Ranking nanobody variants against a bacterial four-helix bundle

The target is a bacterial four-helix bundle protein: MPATVQSYRDLDVWKQAMDLALEVYRASACFPPGERFGLASQVRRAAVSIPSNIAEGHARRSRAEFLHHLSIALGSAAELGTQIELAGRLAYLADDHRRVLDDRLAVIGRMIHGLRRSLSRVPNPQPPTPNPQRGRP

The starting binder is a nanobody: QWQLVESGGGLVQAGGSLRLSCTASGFTVSDYAMGWYRQTAGNEREWVAFILVVGLTSYADSVKGRFTISRDNAKNTVYLQMNSLKPEDTAVYYCATPSPDRPGRWSWGQGTPVTVSS

Structure prediction before any mutation:
Amino acid sequence: MPATVQSYRDLDVWKQAMDLALEVYRASACFPPGERFGLASQVRRAAVSIPSNIAEGHARRSRAEFLHHLSIALGSAAELGTQIELAGRLAYLADDHRRVLDDRLAVIGRMIHGLRRSLSRVPNPQPPTPNPQRGRP
Amino acid sequence: QWQLVESGGGLVQAGGSLRLSCTASGFTVSDYAMGWYRQTAGNEREWVAFILVVGLTSYADSVKGRFTISRDNAKNTVYLQMNSLKPEDTAVYYCATPSPDRPGRWSWGQGTPVTVSS
């Protein structure tokens, strides 16, 4: 296996995203059987997408590609947060259980943002292009 | 059939300690989120603590720093170590896991009463 596989496995954000994906698989196993190919499938896909994009971005050996994949991971985190909230509103998850999963997801989101900031501060050969100062979402 | 049996409750003086146990049968405690709830007369059950599948723990603000949830997979048992007990911790304590039959609901044990005297 290439050394890059071991490198992303050392990232705390990847480890925590893998843990959250496991929790989502176990929580969604208790959804109604009729949701097996519905919301249960959707939350699992979104949950797996987070660590998958972290790993893929890291493996591409380009700062720009890593930043791009981290943005995709943030999008998957927002999607998962929406689906977990929907699961709570549908009474598929107890509210206290949903809250704990939400808290874990928020931690992962903050870690991805922190990693993106760290990568943006690394010098590159082009003249500095300032990050947009306003209007960022 | 999933069953949860709580034990270890009793009478204890304020400032004391007590360890509750919850032994599961019909499922493996490490495969599901496990929790403790407590209930006083006339009130809804209040969440106390969770231990997640990966072993990560979470606590209600009222018990942080005083209570510790843990599990022993060999005994298929979840524990609640309660230290620095206060009279307001007096309640019936219930072990909980997500219900296999009723989405969004918990499966409960019979409960174990805890009384903290001042």
């Amino acid at each position: 296996m290439p050394a890059t596989v071991q490198s992303y496995r050392d990232l705390d954000v990847w480890k925590q995203a893998m843990d959250l994906a496991l929790e989502v698989y176990r929580a969604s196993a208790c959804f109604p059987p009729g949701e097996r190919f519905g919301l249960a499938s959707q939350v699992r896909r979104a949950a797996v997408s987070i660590p998958s994009n972290i790993a893929e971005g890291h493996a591409r050996r380009s700062r720009a590609e890593f930043l791009h994949h981290l943005s995709i991971a943030l999008g998957s985190a927002a999607e998962l947060g929406t689906q977990i909230e929907l699961a709570g509103r549908l009474a598929y998850l107890a509210d206290d259980h949903r809250r704990v999963l939400d808290d874990r997801l928020a931690v992962i989101g903050r870690m991805i943002h922190g990693l993106r900031r760290s990568l943006s501060r690394v010098p590159n050969p082009q003249p500095p292009t300032p990050n947009p100062q306003r209007g960022r979402p | 059939q999933w069953q949860l049996v709580e034990s270890g409750g009793g009478l204890v003086q304020a400032g004391g300690s007590l360890r509750l146990s919850c032994t599961a049968s019909g499922f493996t405690v490490s495969d599901y989120a496990m929790g403790w709830y407590r209930q006083t007369a006339g009130n809804e059950r209040e969440w106390v603590a969770f231990i997640l599948v990966v072993g990560l723990t979470s606590y209600a603000d009222s018990v942080k720093g005083r209570f510790t949830i843990s599990r022993d997979n060999a005994k298929n048992t979840v524990y609640l170590q309660m230290n620095s007990l206060k009279p307001e911790d007096t309640a019936v304590y219930y072990c909980a896991t997500p219900s296999p039959d009723r989405p969004g609901r918990w499966s409960w044990g019979q409960g174990t009463p805890v009384t903290v005297s001042s």

The site spans two helical stretches of the target, Asp19 to Cys30 and Asp96 to Arg104, plus loops around Pro32 and Tyr92. The nanobody meets it with its three binding loops, CDR1, CDR2 and CDR3, and part of its framework. Numbering is sequential along each chain and follows no antibody scheme.

Every structure and binding effect described here is computed, not measured. Each variant is built on the incumbent, the best design so far, and compared with it.

Problem: What happens with Phe50→Ser in CDR2 and Gly104→Ala in CDR3?

Solution: Predicted affinity decreases sharply, so the start stays. There, binder Phe50 rests against target Asp96, His97 and Val100, while Gly104 makes a backbone-to-backbone hydrogen bond with target Tyr92. The variant has no reliable pose. Losing the ring or crowding the loop could be responsible.

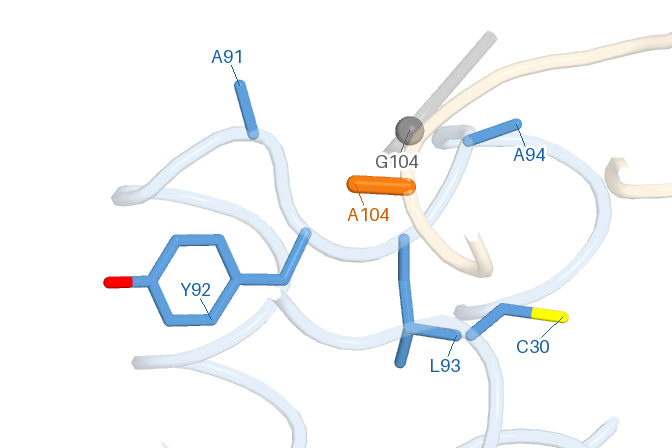
Gly104→Ala overlaid on the earlier pose near target Ala91 and Tyr92, with the old residue gray, the new one orange and the target blue. Dashes in these pictures mark polar contacts in a single prediction; the description keeps to bonds found in a majority of the models.

Problem: How does Val54→Ala in CDR2 fare alongside Pro103→Arg in CDR3?

Solution: The pair underperforms badly in silico and is dropped. Binder Val54 had touched target Asp19 and Leu22, and Pro103 had met target Pro32. With no convincing placement for the variant, the smaller side chain's effect cannot be separated from that of trading a rigid proline for a flexible, charged arginine.

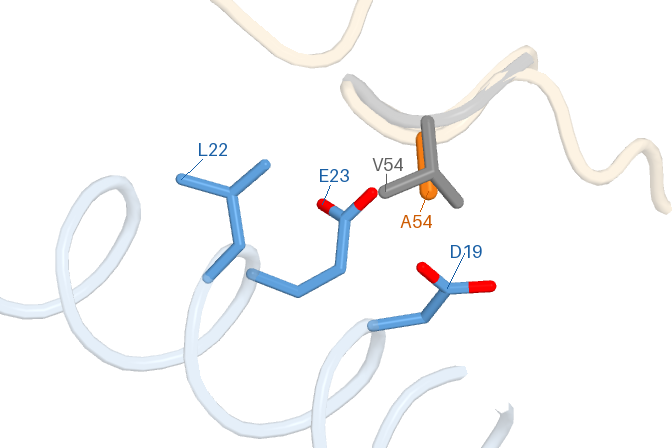
Val54→Ala overlaid on the earlier pose beside target Asp19, Leu22 and Glu23.

Problem: What does Leu56→Thr do in CDR2?

Solution: Computed binding goes up, and this variant becomes the incumbent. Threonine lies against target Arg104 as leucine did, and binder Trp47 gains contact with target Val100. A shorter, more polar side chain may be a better neighbor for the charged arginine.

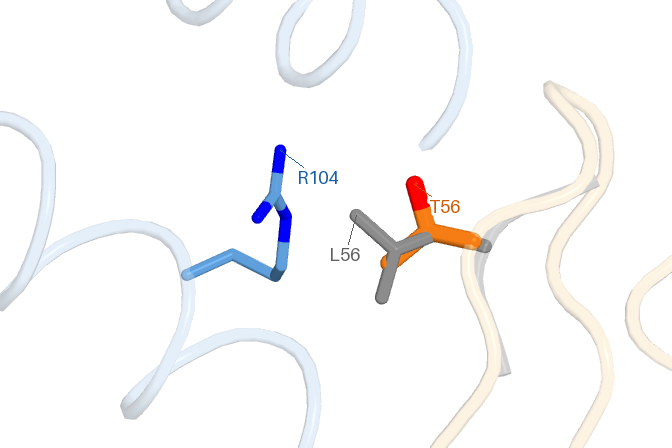
Leu56→Thr beside target Arg104.

Problem: What is the effect of Leu52→Ile in CDR2?

Solution: It is predicted to be highly damaging, so leucine stays. In the incumbent, Leu52 reaches target Glu23, Val100 and Arg104, whereas the variant cannot be placed reliably. Isoleucine is the same size but branches closer to the backbone, which suggests that shape matters here.

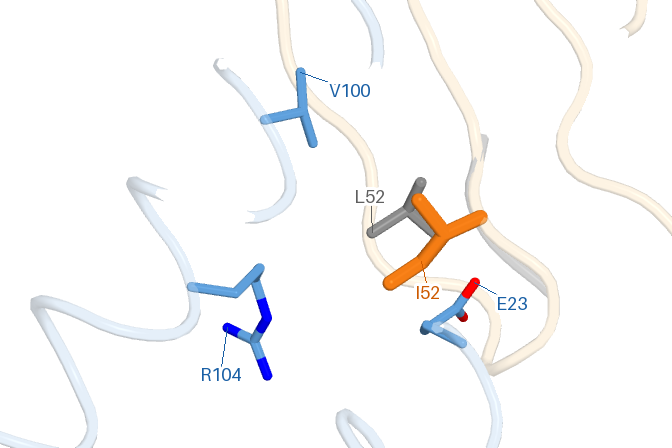
Leu52→Ile overlaid on the earlier pose among target Glu23, Val100 and Arg104.

Problem: What follows from Asp31→Glu in CDR1 with Ser99→Asp in CDR3?

Solution: The pair is predicted to be tolerated, ranking about level, and the incumbent stands. Binder Asp31 had a salt bridge to target Arg26, which the longer glutamate only grazes. Position 99 brushes target Cys30 either way. Binder Pro103 gains contact with target Phe31, perhaps offsetting the lost bridge.

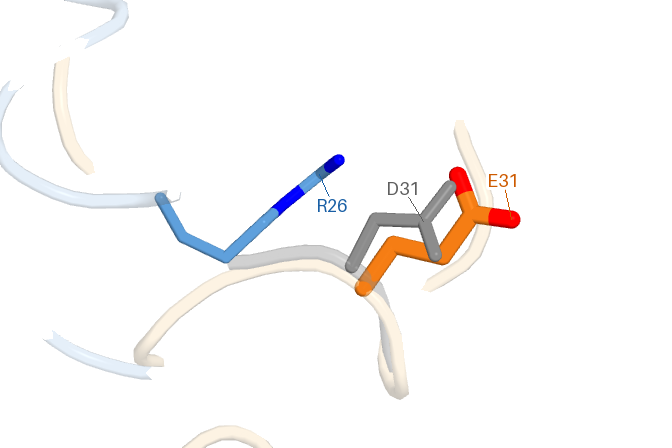
Asp31→Glu beside target Arg26.

Problem: How do Asp31→Gly and Gly104→Phe fare together?

Solution: The predicted effect is strongly negative, and neither is kept. Glycine has no side chain to pair with target Arg26, while phenylalanine adds a large ring where the binder backbone approached target Tyr92. Either could hurt, and the model offers no trustworthy pose to tell which.

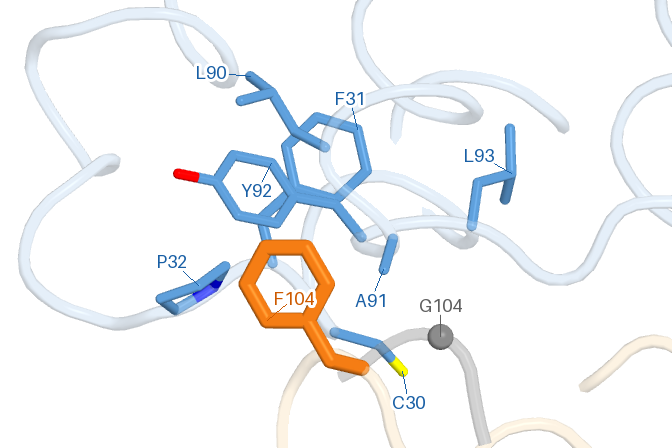
Gly104→Phe overlaid on the earlier pose near target Phe31, Pro32 and Tyr92.

Problem: What about Ala33→Asn in CDR1 with Val53→Tyr in CDR2?

Solution: Computed binding goes down steeply, and both are discarded. Binder Ala33 had contacted target His97. Val53 had nestled among target Leu22, Glu23 and Arg26, its backbone hydrogen-bonded to Glu23. Tyrosine may be too bulky, or asparagine too polar, but the new contacts are uncertain.

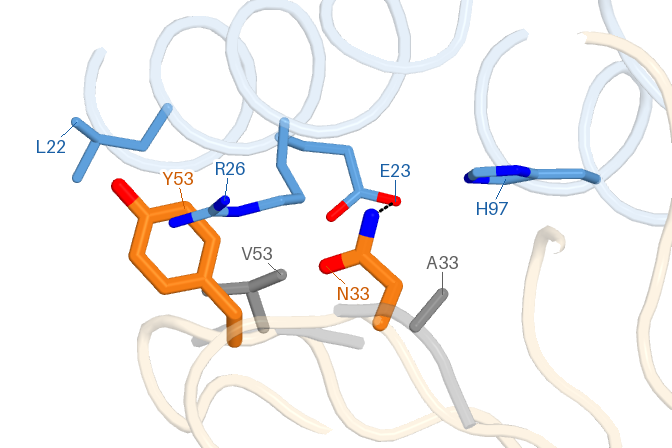
Val53→Tyr and Ala33→Asn with target Leu22, Glu23, Arg26 and His97.

Problem: What does Val54→Arg do on its own?

Solution: It underperforms by a wide margin in silico and is dropped. Target Asp19 and Glu23, both contacted by the valine, might seem natural partners for a positive charge, yet no dependable pose emerges. Arginine may simply be too large for a position whose backbone sits against the helix.

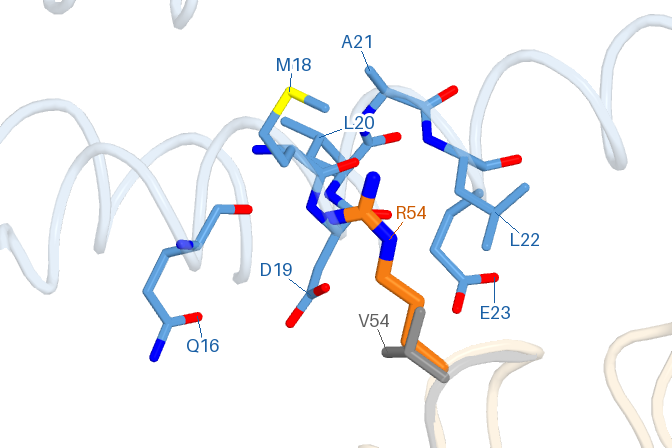
Val54→Arg overlaid on the earlier pose near target Asp19, Leu22 and Glu23.

Problem: What happens when Asp31→Glu is paired with Ser58→Ile in CDR2?

Solution: Predicted affinity decreases greatly, leaving the incumbent in place. Binder Asp31 had paired with target Arg26, and Ser58 had touched target Val100. The new pose is unresolved. Since Glu31 was tolerated in an earlier pair, suspicion falls on the bulkier isoleucine, though it is not tested alone.

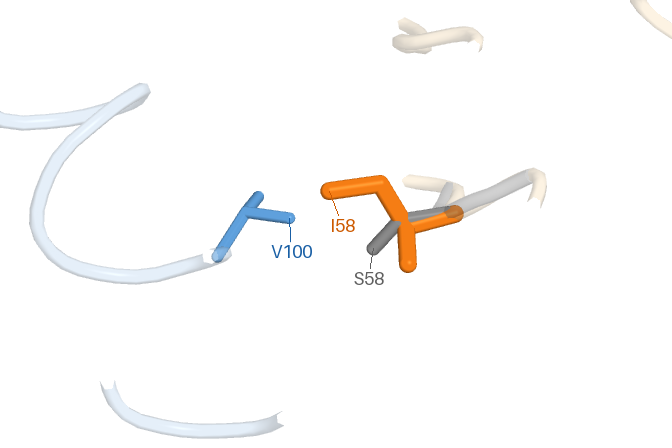
Ser58→Ile overlaid on the earlier pose beside target Val100.

Problem: How does CDR1 respond to Asp31→Gln with Ala33→Ile?

Solution: This variant outperforms the incumbent in silico and replaces it, carrying Thr56 along. Neutral Gln31 gives up the salt bridge and only skims target Arg26, while Ile33 keeps the contact with target His97. Binder Trp47 and Ser58 lose touch with target Val100, as does Thr56 with target Arg104. Isoleucine may cover the histidine ring better, but the contacts do not explain the gain.

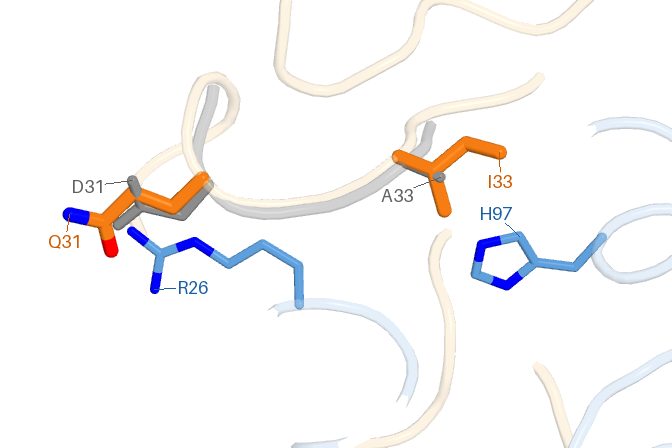
Asp31→Gln and Ala33→Ile with target Arg26 and His97.

Problem: What is the effect of Phe50→Leu?

Solution: It is predicted to be severely damaging and is not kept. Phenylalanine spans target Asp96, His97 and Val100, while the leucine variant finds no reliable fit. Hydrophobic character alone appears insufficient to replace the broad, flat ring.

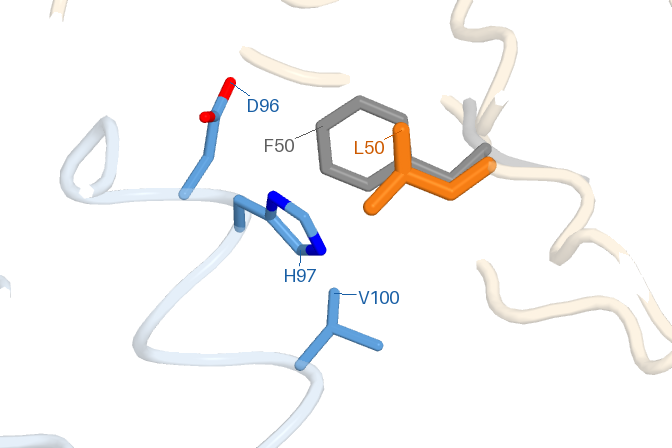
Phe50→Leu with target Asp96, His97 and Val100.

Problem: What do Pro103→Leu and Gly104→Phe do to CDR3?

Solution: Computed binding goes far down, so the loop stays as it was. In this incumbent, Pro103 lies against target Phe31 and Pro32, and Gly104 only brushes target Ala91, Tyr92 and Leu93. The variant's placement is uncertain. Proline and glycine have unusual backbone preferences, so replacing both may reshape the loop as well as crowd it.

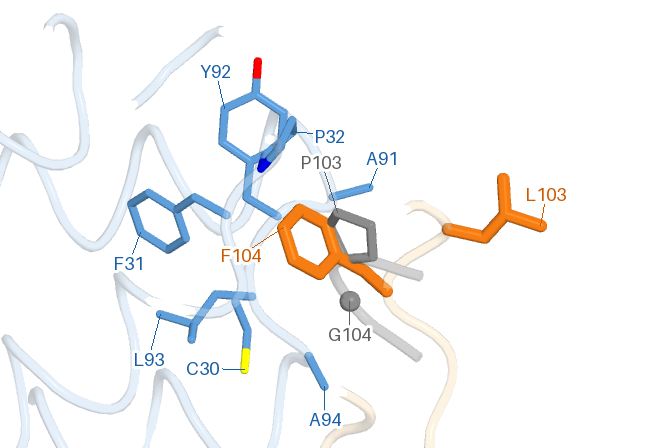
Pro103→Leu and Gly104→Phe overlaid on the earlier pose near target Phe31, Pro32 and Tyr92.

Problem: How does Phe50→His fare?

Solution: The predicted effect is large and negative, and Phe50 remains. Histidine could still offer a ring to target Asp96, His97 and Val100, but no credible pose results. Being smaller and more polar, it probably covers that patch less well.

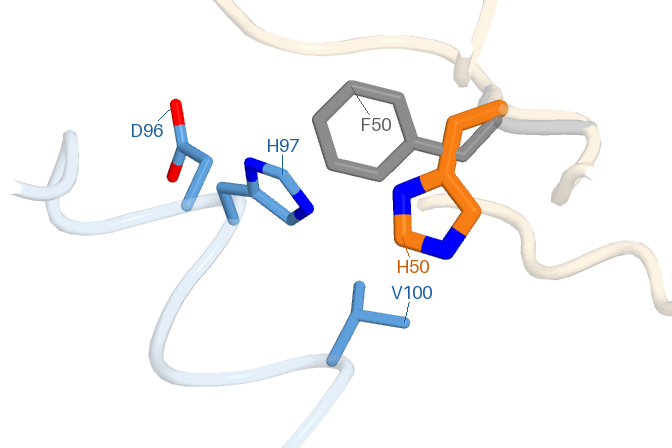
Phe50→His overlaid on the earlier pose with target Asp96, His97 and Val100.

Problem: What happens with Phe50→Gly?

Solution: Predicted affinity decreases drastically, and the variant is set aside. Glycine removes the side chain that lay on the target helix, and the model cannot position the binder with confidence. Like serine, leucine and histidine, it seems to leave too much of that surface uncovered.

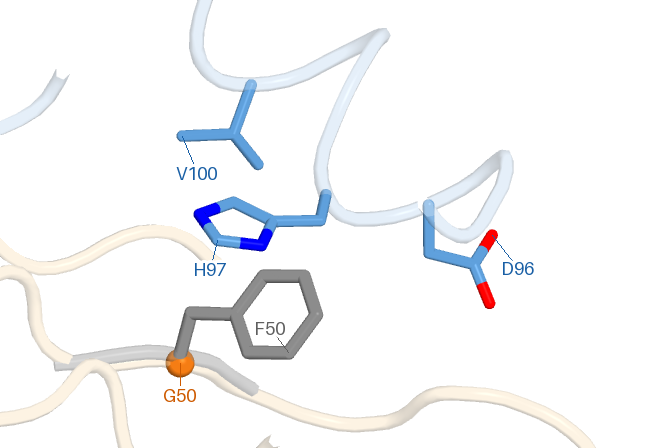
Phe50→Gly overlaid on the earlier pose with target Asp96, His97 and Val100.

Problem: What comes of Gln31→Asp together with Val54→Ala?

Solution: The pair is predicted to be advantageous and gives a new incumbent. Asp31 restores the salt bridge to target Arg26. Ala54 loses valine's contact with target Leu22 but keeps the one with Asp19 and the backbone hydrogen bond to Glu23. Binder Thr56 also regains target Arg104. Neither substitution can take sole credit, but the result suggests that Pro103→Arg was the greater liability in the earlier Val54→Ala pair, though the background differs.

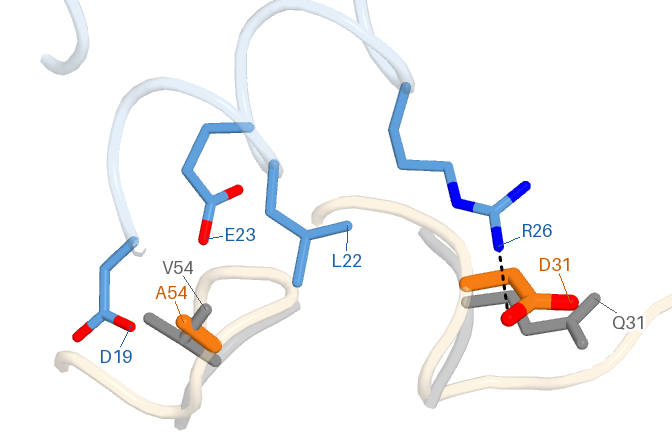
Val54→Ala and Gln31→Asp with target Asp19, Leu22, Glu23 and Arg26.

This incumbent is the best design overall: QWQLVESGGGLVQAGGSLRLSCTASGFTVSDYIMGWYRQTAGNEREWVAFILVAGTTSYADSVKGRFTISRDNAKNTVYLQMNSLKPEDTAVYYCATPSPDRPGRWSWGQGTPVTVSS

It differs from the start by Ala33→Ile, Val54→Ala and Leu56→Thr. It far outperforms the start in silico, and its interface is modelled with confidence.

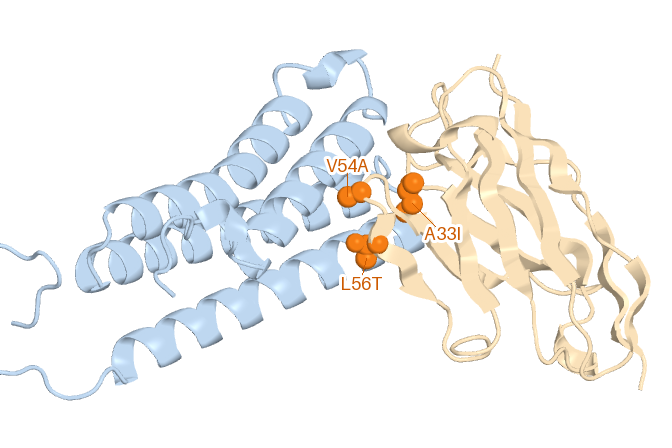
The final complex, with the target pale blue, the binder pale orange and side chains that differ from the start as orange spheres.

The predictions favor a binder whose CDR2 fits closely against both target helices. The clearest preferences are phenylalanine at binder position 50, over target Asp96 and Val100, and leucine at 52, reaching target Glu23, Val100 and Arg104. Even conservative replacements there are predicted to be damaging. Compact residues at 53 and 54 accompany backbone hydrogen bonds to target Glu23, and threonine at 56 is favored over leucine beside target Arg104.

Around that core, the best design sets Ile33 and Trp106 against target His97, hydrogen-bonds Tyr37 to target Asp96, and pairs Asp31 with target Arg26, although some variants rank well without that salt bridge. Binder Pro103 and Gly104 meet the target loops at Pro32 and Tyr92.

The predictions argue against arginine at binder position 54, despite the nearby acids. They also discourage added bulk at 53, 58, 103 and 104, though more tentatively, because those substitutions come only in pairs.